Interviewer: An arginine on one of the target's helices meets several side chains of this nanobody. What are the two proteins?

The target, a polymerase/histidinol phosphatase N-terminal domain-containing protein from Acidobacteriota, reads: MPGYEPFLLCDFHVHTQWSDGRLTVREVVDLYGRTGRFDVMAITDHILMKRDLLGRAARLATLGRREFSVTEERFEAYLADIDREARRARELYDLLVIPGAEITQNHIRSKKNSHIVALNLKHFISADQPAEEILREIHSQGAFSIACHPHHRTTRRFEIGTCFLWDHRKRLVELVDVWEAANRDDLFSVTSLKHYPYVANSDFHKPKHLYSWKTLLRCEKNWDAIARTLRANVDIALTLYRNGSWAA

The starting nanobody reads: QVQLVESGGGVVQPGRSLRLSCAASGFTLSDTFTGWYRQAPGKQRELVASIVGRGGRTNYADSVKGRFTISRDNSKNTMYLQMNSLKPEDTAVYYCAKETIDDVGTFKYYWGQGTQVTVSS

In silico complex, binder last:
Amino acid sequence: MPGYEPFLLCDFHVHTQWSDGRLTVREVVDLYGRTGRFDVMAITDHILMKRDLLGRAARLATLGRREFSVTEERFEAYLADIDREARRARELYDLLVIPGAEITQNHIRSKKNSHIVALNLKHFISADQPAEEILREIHSQGAFSIACHPHHRTTRRFEIGTCFLWDHRKRLVELVDVWEAANRDDLFSVTSLKHYPYVANSDFHKPKHLYSWKTLLRCEKNWDAIARTLRANVDIALTLYRNGSWAA
Amino acid sequence: QVQLVESGGGVVQPGRSLRLSCAASGFTLSDTFTGWYRQAPGKQRELVASIVGRGGRTNYADSVKGRFTISRDNSKNTMYLQMNSLKPEDTAVYYCAKETIDDVGTFKYYWGQGTQVTVSS
Repeated sequence: MPGYEPFLLCDFHVHTQWSDGRLTVREVVDLYGRTGRFDVMAITDHILMKRDLLGRAARLATLGRREFSVTEERFEAYLADIDREARRARELYDLLVIPGAEITQNHIRSKKNSHIVALNLKHFISADQPAEEILREIHSQGAFSIACHPHHRTTRRFEIGTCFLWDHRKRLVELVDVWEAANRDDLFSVTSLKHYPYVANSDFHKPKHLYSWKTLLRCEKNWDAIARTLRANVDIALTLYRNGSWAA
Repeated sequence: QVQLVESGGGVVQPGRSLRLSCAASGFTLSDTFTGWYRQAPGKQRELVASIVGRGGRTNYADSVKGRFTISRDNSKNTMYLQMNSLKPEDTAVYYCAKETIDDVGTFKYYWGQGTQVTVSS
């Protein structure tokens, strides 16, 4: 089988019903695992600012029935759910499931917006603090940071940009471990990929997002090897994961 | 086109063995979730054994653990079910199947035609 050997197929940016995703942790793990193709995934539901306007609007639309943030009060249960499903995923699919979160800042002024995925997250990190402090907290607990869709600018009435980290990259580059160069089915235009460690992820919220950009890593299937390989950013490639053709 | 062709069924006495084969075409066995299912008269079709992905992680129904072994030969794109210590309750039509996920995330199945296994004295 050509193409992916000996590479691991990975997706490090996935949402569930713990925030604004459509599927439970179990359901998304089963979706990825039953493909027979994925080696690694991460569960990275939103941790929102307490006054996040989009999160408040979404809660209002459900009449307060649904929480769209992994709040501090919910964090322990969130990690426990991931741990249960990670153990099951290893047994059923040989799929490594990494706990994480997307620490999400959506401000009134969108040029201040940043979305930061933390992988291998052990302790809650509040989104109600400067992005620099969020990044430092990620590193202080030995977790791994991803600047999510960092080149995405507000270009339309309904799209919200997340360019803060990129706009301030000169002073932030040593705090960010990798930068998303591809998100969903978009491959972002970047001016200097060769100067930045990159990654590609789905930003999965619903089943059709399975078919999206993914990362290939050449390493052992364990967190320490994955983190080292992502930081080194040498044995890495991007692939657009497609619905398989029956004829191909 | 996805195709699955079972072979190796037959009539055997209790305690004997059979090996079923499933020749796959139109897809690569090591890239997907595949398995053996069986349907006894008057019963629903049930999963017997599955094998998933390049690592070939296997799983078995409790009723066949220790007696049946699923395997595959990737060079021949063929999946096997070795059935040892057969019992009358193993009598069923055996099917191999490929699971797939459509573009909206619904699980779909491609089935073979089935092969009859009958265990009787």

Designer: That arginine is target R34, numbering each chain sequentially rather than by an antibody scheme. All structures and binding changes here are computed, not measured.

The nanobody's F33, in CDR1, and E99, F107 and Y109, in CDR3, surround R34. Its I101 lies against target L31 and T35, while R54 and R57 in CDR2 reach target D39 and E91, respectively.

Interviewer: What does the nanobody mutation F107W do?

Designer: Predicted binding is far weaker. F107 rests against target L31 and R34, and with tryptophan the nanobody has no reliable placement. The larger ring may not fit that space.

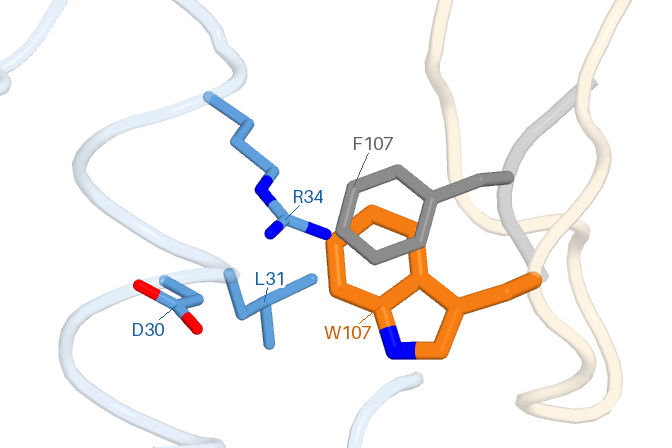
F107W beside target D30, L31 and R34, with the old side chain gray, the new one orange and target residues blue. Each close-up shows one of several predicted models, with close polar atoms joined by dashes; some don't hold up in repeat predictions, and the text doesn't count them.

Interviewer: And G53A, in CDR2?

Designer: Predicted binding is about the same, so glycine stays. G53 grazes target G36, whereas alanine contacts target T35 and forms a backbone hydrogen bond with R34. The nanobody shifts: its V52 and R54 gain contacts, but I101 loses those with target L31 and Y211. The gains and losses seem to cancel.

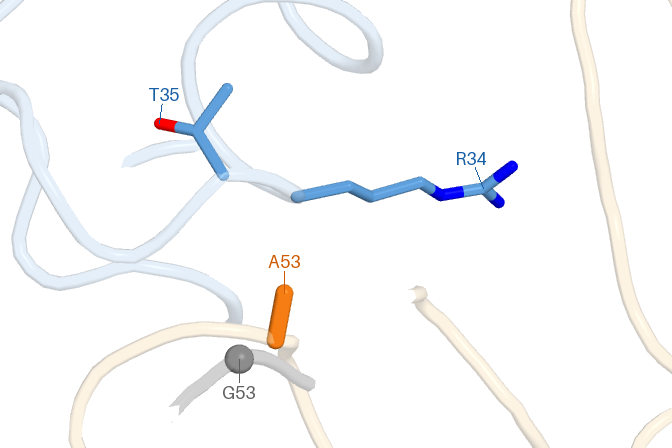
G53A near target R34 and T35, with the old binder laid onto the new pose.

Interviewer: What about I101L, in CDR3?

Designer: It is a far poorer predicted binder. I101 nestles against target L31 and T35, its backbone hydrogen-bonded to target Y211. Leucine leaves the pose uncertain despite being similarly hydrophobic, which suggests that where the side chain branches matters.

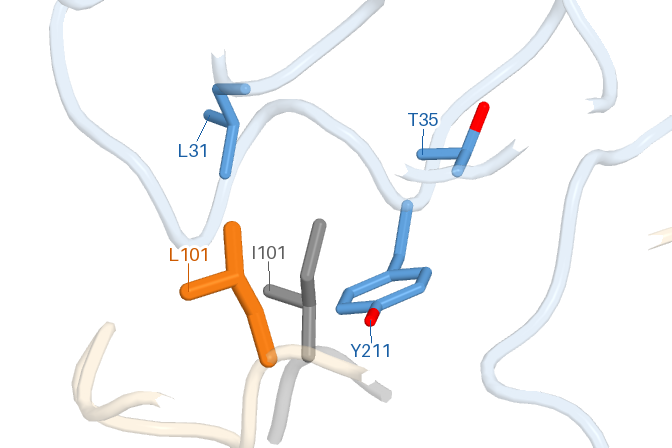
I101L overlaid on the earlier pose, with target L31, T35 and Y211.

Interviewer: How does G26I+E99W+G105L fare?

Designer: It underperforms badly in silico, with no dependable pose. In the starting nanobody, G26 in CDR1 has no steady target contact, E99 forms a salt bridge with target R34, and G105 in CDR3 skims target L31 and P207. Added bulk may crowd CDR3, but no single mutation can be blamed.

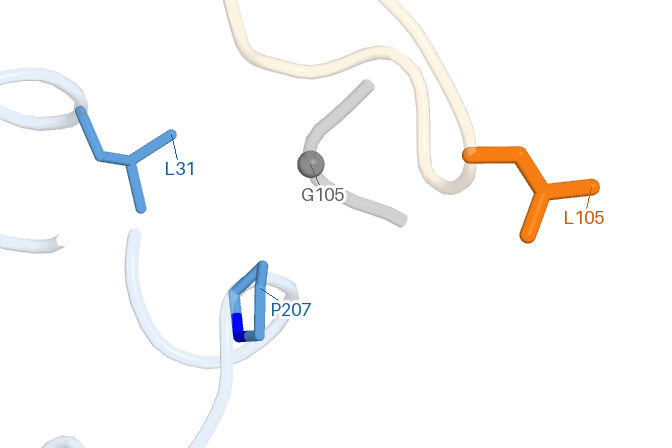
G105L overlaid on the earlier pose, with target L31 and P207.

Interviewer: And V104G, in CDR3?

Designer: Predicted binding is weaker, and the pose is uncertain. V104 only brushes target P207, so contacts explain little. Glycine might make the loop too flexible.

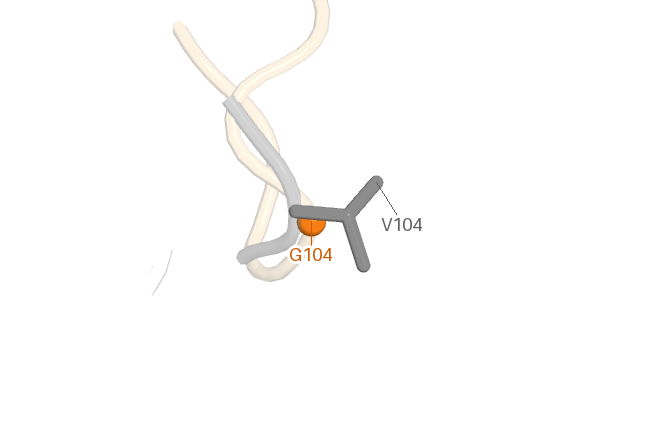
V104G, with no target residue close enough to draw.

Interviewer: What happens with D31E+T32Y+E99V?

Designer: This variant is a much poorer predicted binder, with no trustworthy placement. D31 and T32 in CDR1 make only glancing contact around target T35 and G36, while valine cannot keep E99's salt bridge to target R34. This variant alone cannot separate those effects.

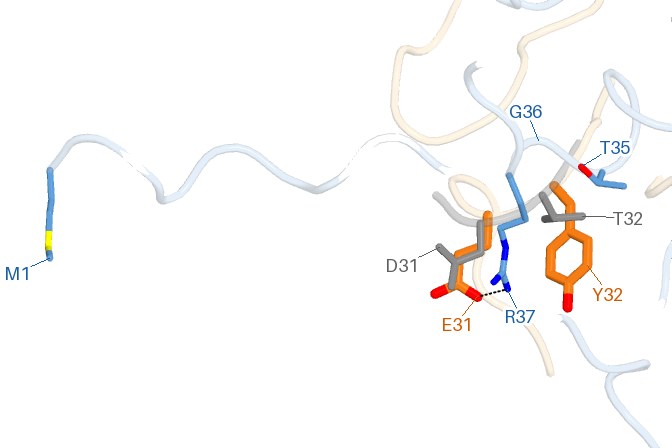
D31E and T32Y near target M1, T35, G36 and R37.

Interviewer: What about F27M+F107W+Y110K?

Designer: Predicted binding is much weaker, and no clear pose emerges. Neither F27 in CDR1 nor Y110 in CDR3 steadily contacts the target. F107W, which alters the ring against target L31 and R34, is damaging alone and could suffice here.

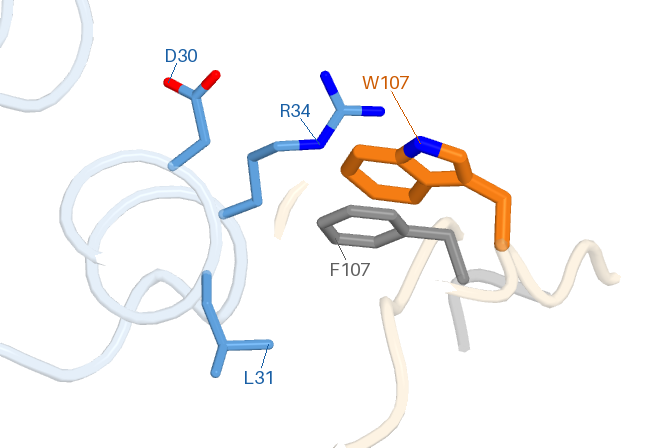
F107W overlaid on the earlier pose, with target D30, L31 and R34.

Interviewer: And D31E+F33Y+I101L?

Designer: It underperforms heavily in silico and cannot be placed reliably. It lengthens the nanobody's peripheral D31, adds a hydroxyl to the ring against target R34, and repeats I101L beside target L31 and T35. That leucine could explain the loss, leaving the other two mutations unjudged.

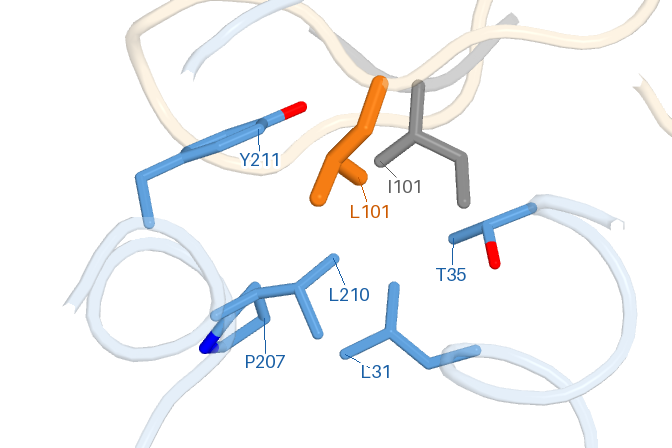
I101L among target L31, T35, P207, L210 and Y211.

Interviewer: What does F33E do?

Designer: It makes a far poorer predicted binder, without a settled pose. Glutamate could in principle pair with target R34, but phenylalanine offers a broad, flat face for the arginine to lie against. That surface appears more useful here than an opposite charge.

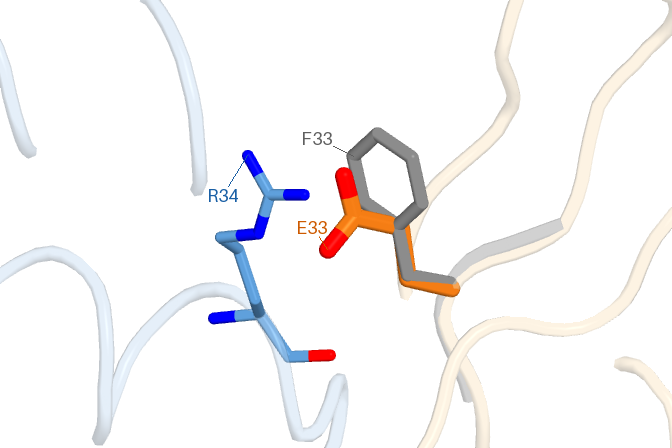
F33E overlaid on the earlier pose, with target R34.

Interviewer: How about T32Y+F33Y+R57Y?

Designer: Predicted binding is far weaker, so the starting nanobody remains the best design so far. There, T32 skims target T35 and G36, F33 meets target R34, and R57 hydrogen-bonds to target E91's backbone. With three tyrosines the pose is unresolved. F33Y appears in two losing variants, but never alone.

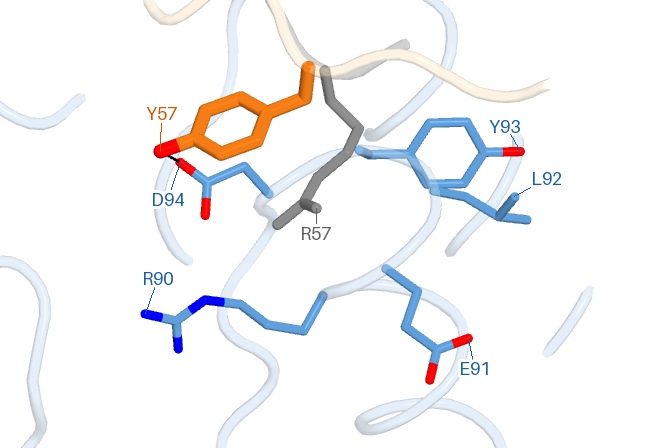
R57Y beside target R90, E91, L92, Y93 and D94.

Interviewer: And R57H?

Designer: It outperforms the start in silico and becomes the best design so far. Histidine keeps the hydrogen bond to target E91's backbone, but rests against target Y93 and D94 instead of E91. A compact polar ring may suit this helix end better than a long, flexible arginine.

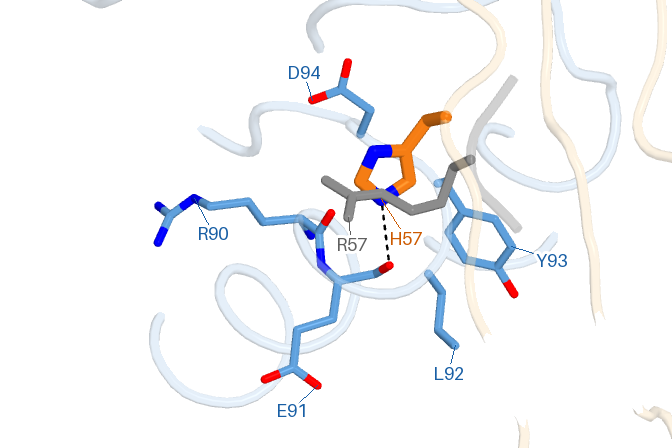
R57H beside target R90, E91, L92, Y93 and D94.

Interviewer: What does adding E99V do?

Designer: Predicted binding is stronger, and the mutation is carried forward with R57H. The salt bridge to target R34 gives way to a faint touch, so contacts do not explain the gain. Perhaps stripping water from the glutamate costs more than the bridge repays. Losing that bridge therefore need not be what hurts the earlier combinations containing E99W or E99V, although they also lack H57.

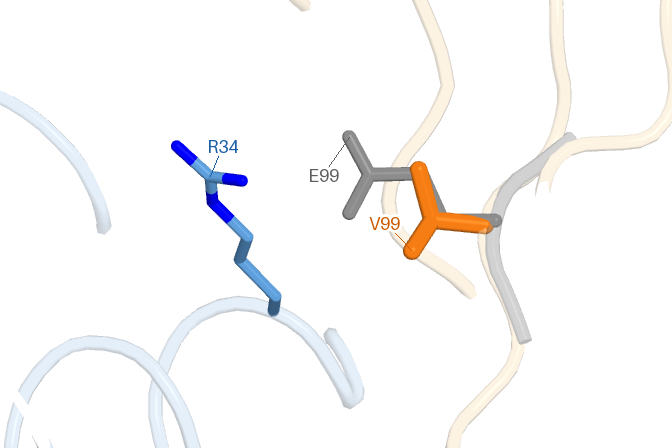
E99V beside target R34.

Interviewer: And F107Y on that background?

Designer: It greatly underperforms the best design so far in silico. F107 now lies against target D30, L31 and R34, and tyrosine yields no credible pose. Together with F107W, this suggests a snug site intolerant of extra size or polarity.

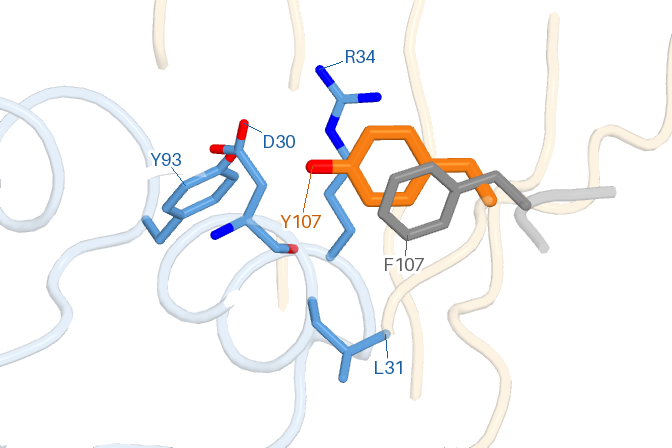
F107Y overlaid on the earlier pose, with target D30, L31, R34 and Y93.

Interviewer: What about T32Y+G55S+V104E?

Designer: It is a better predicted binder, and all three mutations are kept. Y32 grazes target T35 and G36, and E104 grazes target P207, just as their predecessors do. S55 in CDR2 adds a light touch on target D94. Elsewhere, the nanobody's framework K65 gains a salt bridge with target E91. That may contribute, but no individual mutation can take the credit.

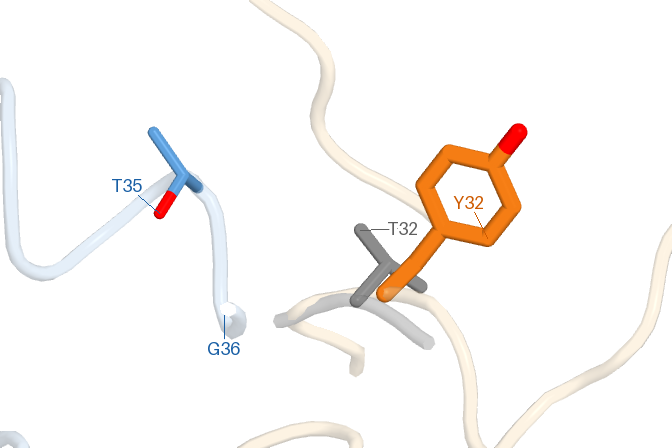
T32Y near target T35 and G36.

Interviewer: Which design comes out best overall?

Designer: The one carrying T32Y+G55S+R57H+E99V+V104E, with a confidently modelled interface and far stronger predicted binding than the start.

Its sequence is: QVQLVESGGGVVQPGRSLRLSCAASGFTLSDYFTGWYRQAPGKQRELVASIVGRSGHTNYADSVKGRFTISRDNSKNTMYLQMNSLKPEDTAVYYCAKVTIDDEGTFKYYWGQGTQVTVSS

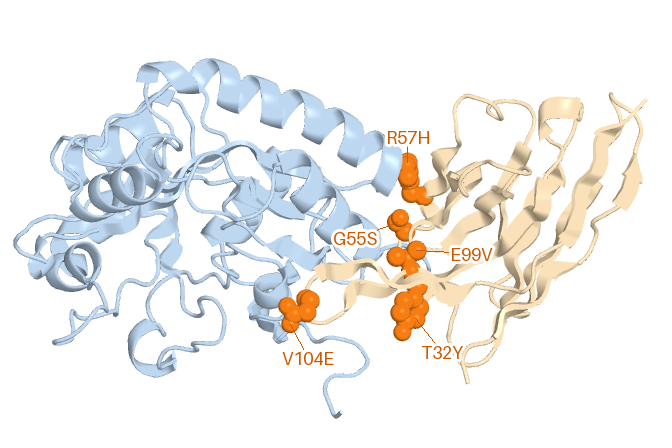
The whole final complex, target pale blue and binder pale orange, with side chains that differ from the start as orange spheres.

Interviewer: So what does this target want from a binder?

Designer: The predictions favor aromatic side chains around target R34: phenylalanines at nanobody positions 33 and 107, and a hydrogen bond from Y109. Nearby, at 99, they prefer valine to glutamate, at least alongside H57.

In CDR3, they favor isoleucine at 101 against target L31, T35 and L210. The backbones of I101 and D102 hydrogen-bond to target Y211, and D103 bonds to target N243.

At target E91 through D94, they favor histidine at 57, accompanied by the nanobody's V52, N59 and K65, while R54 hydrogen-bonds to target F7's backbone.

Lightly contacting nanobody positions 32, 55 and 104 have room for change. The predictions argue against glycine at 104, glutamate at 33, leucine at 101, and larger or more polar rings at 107.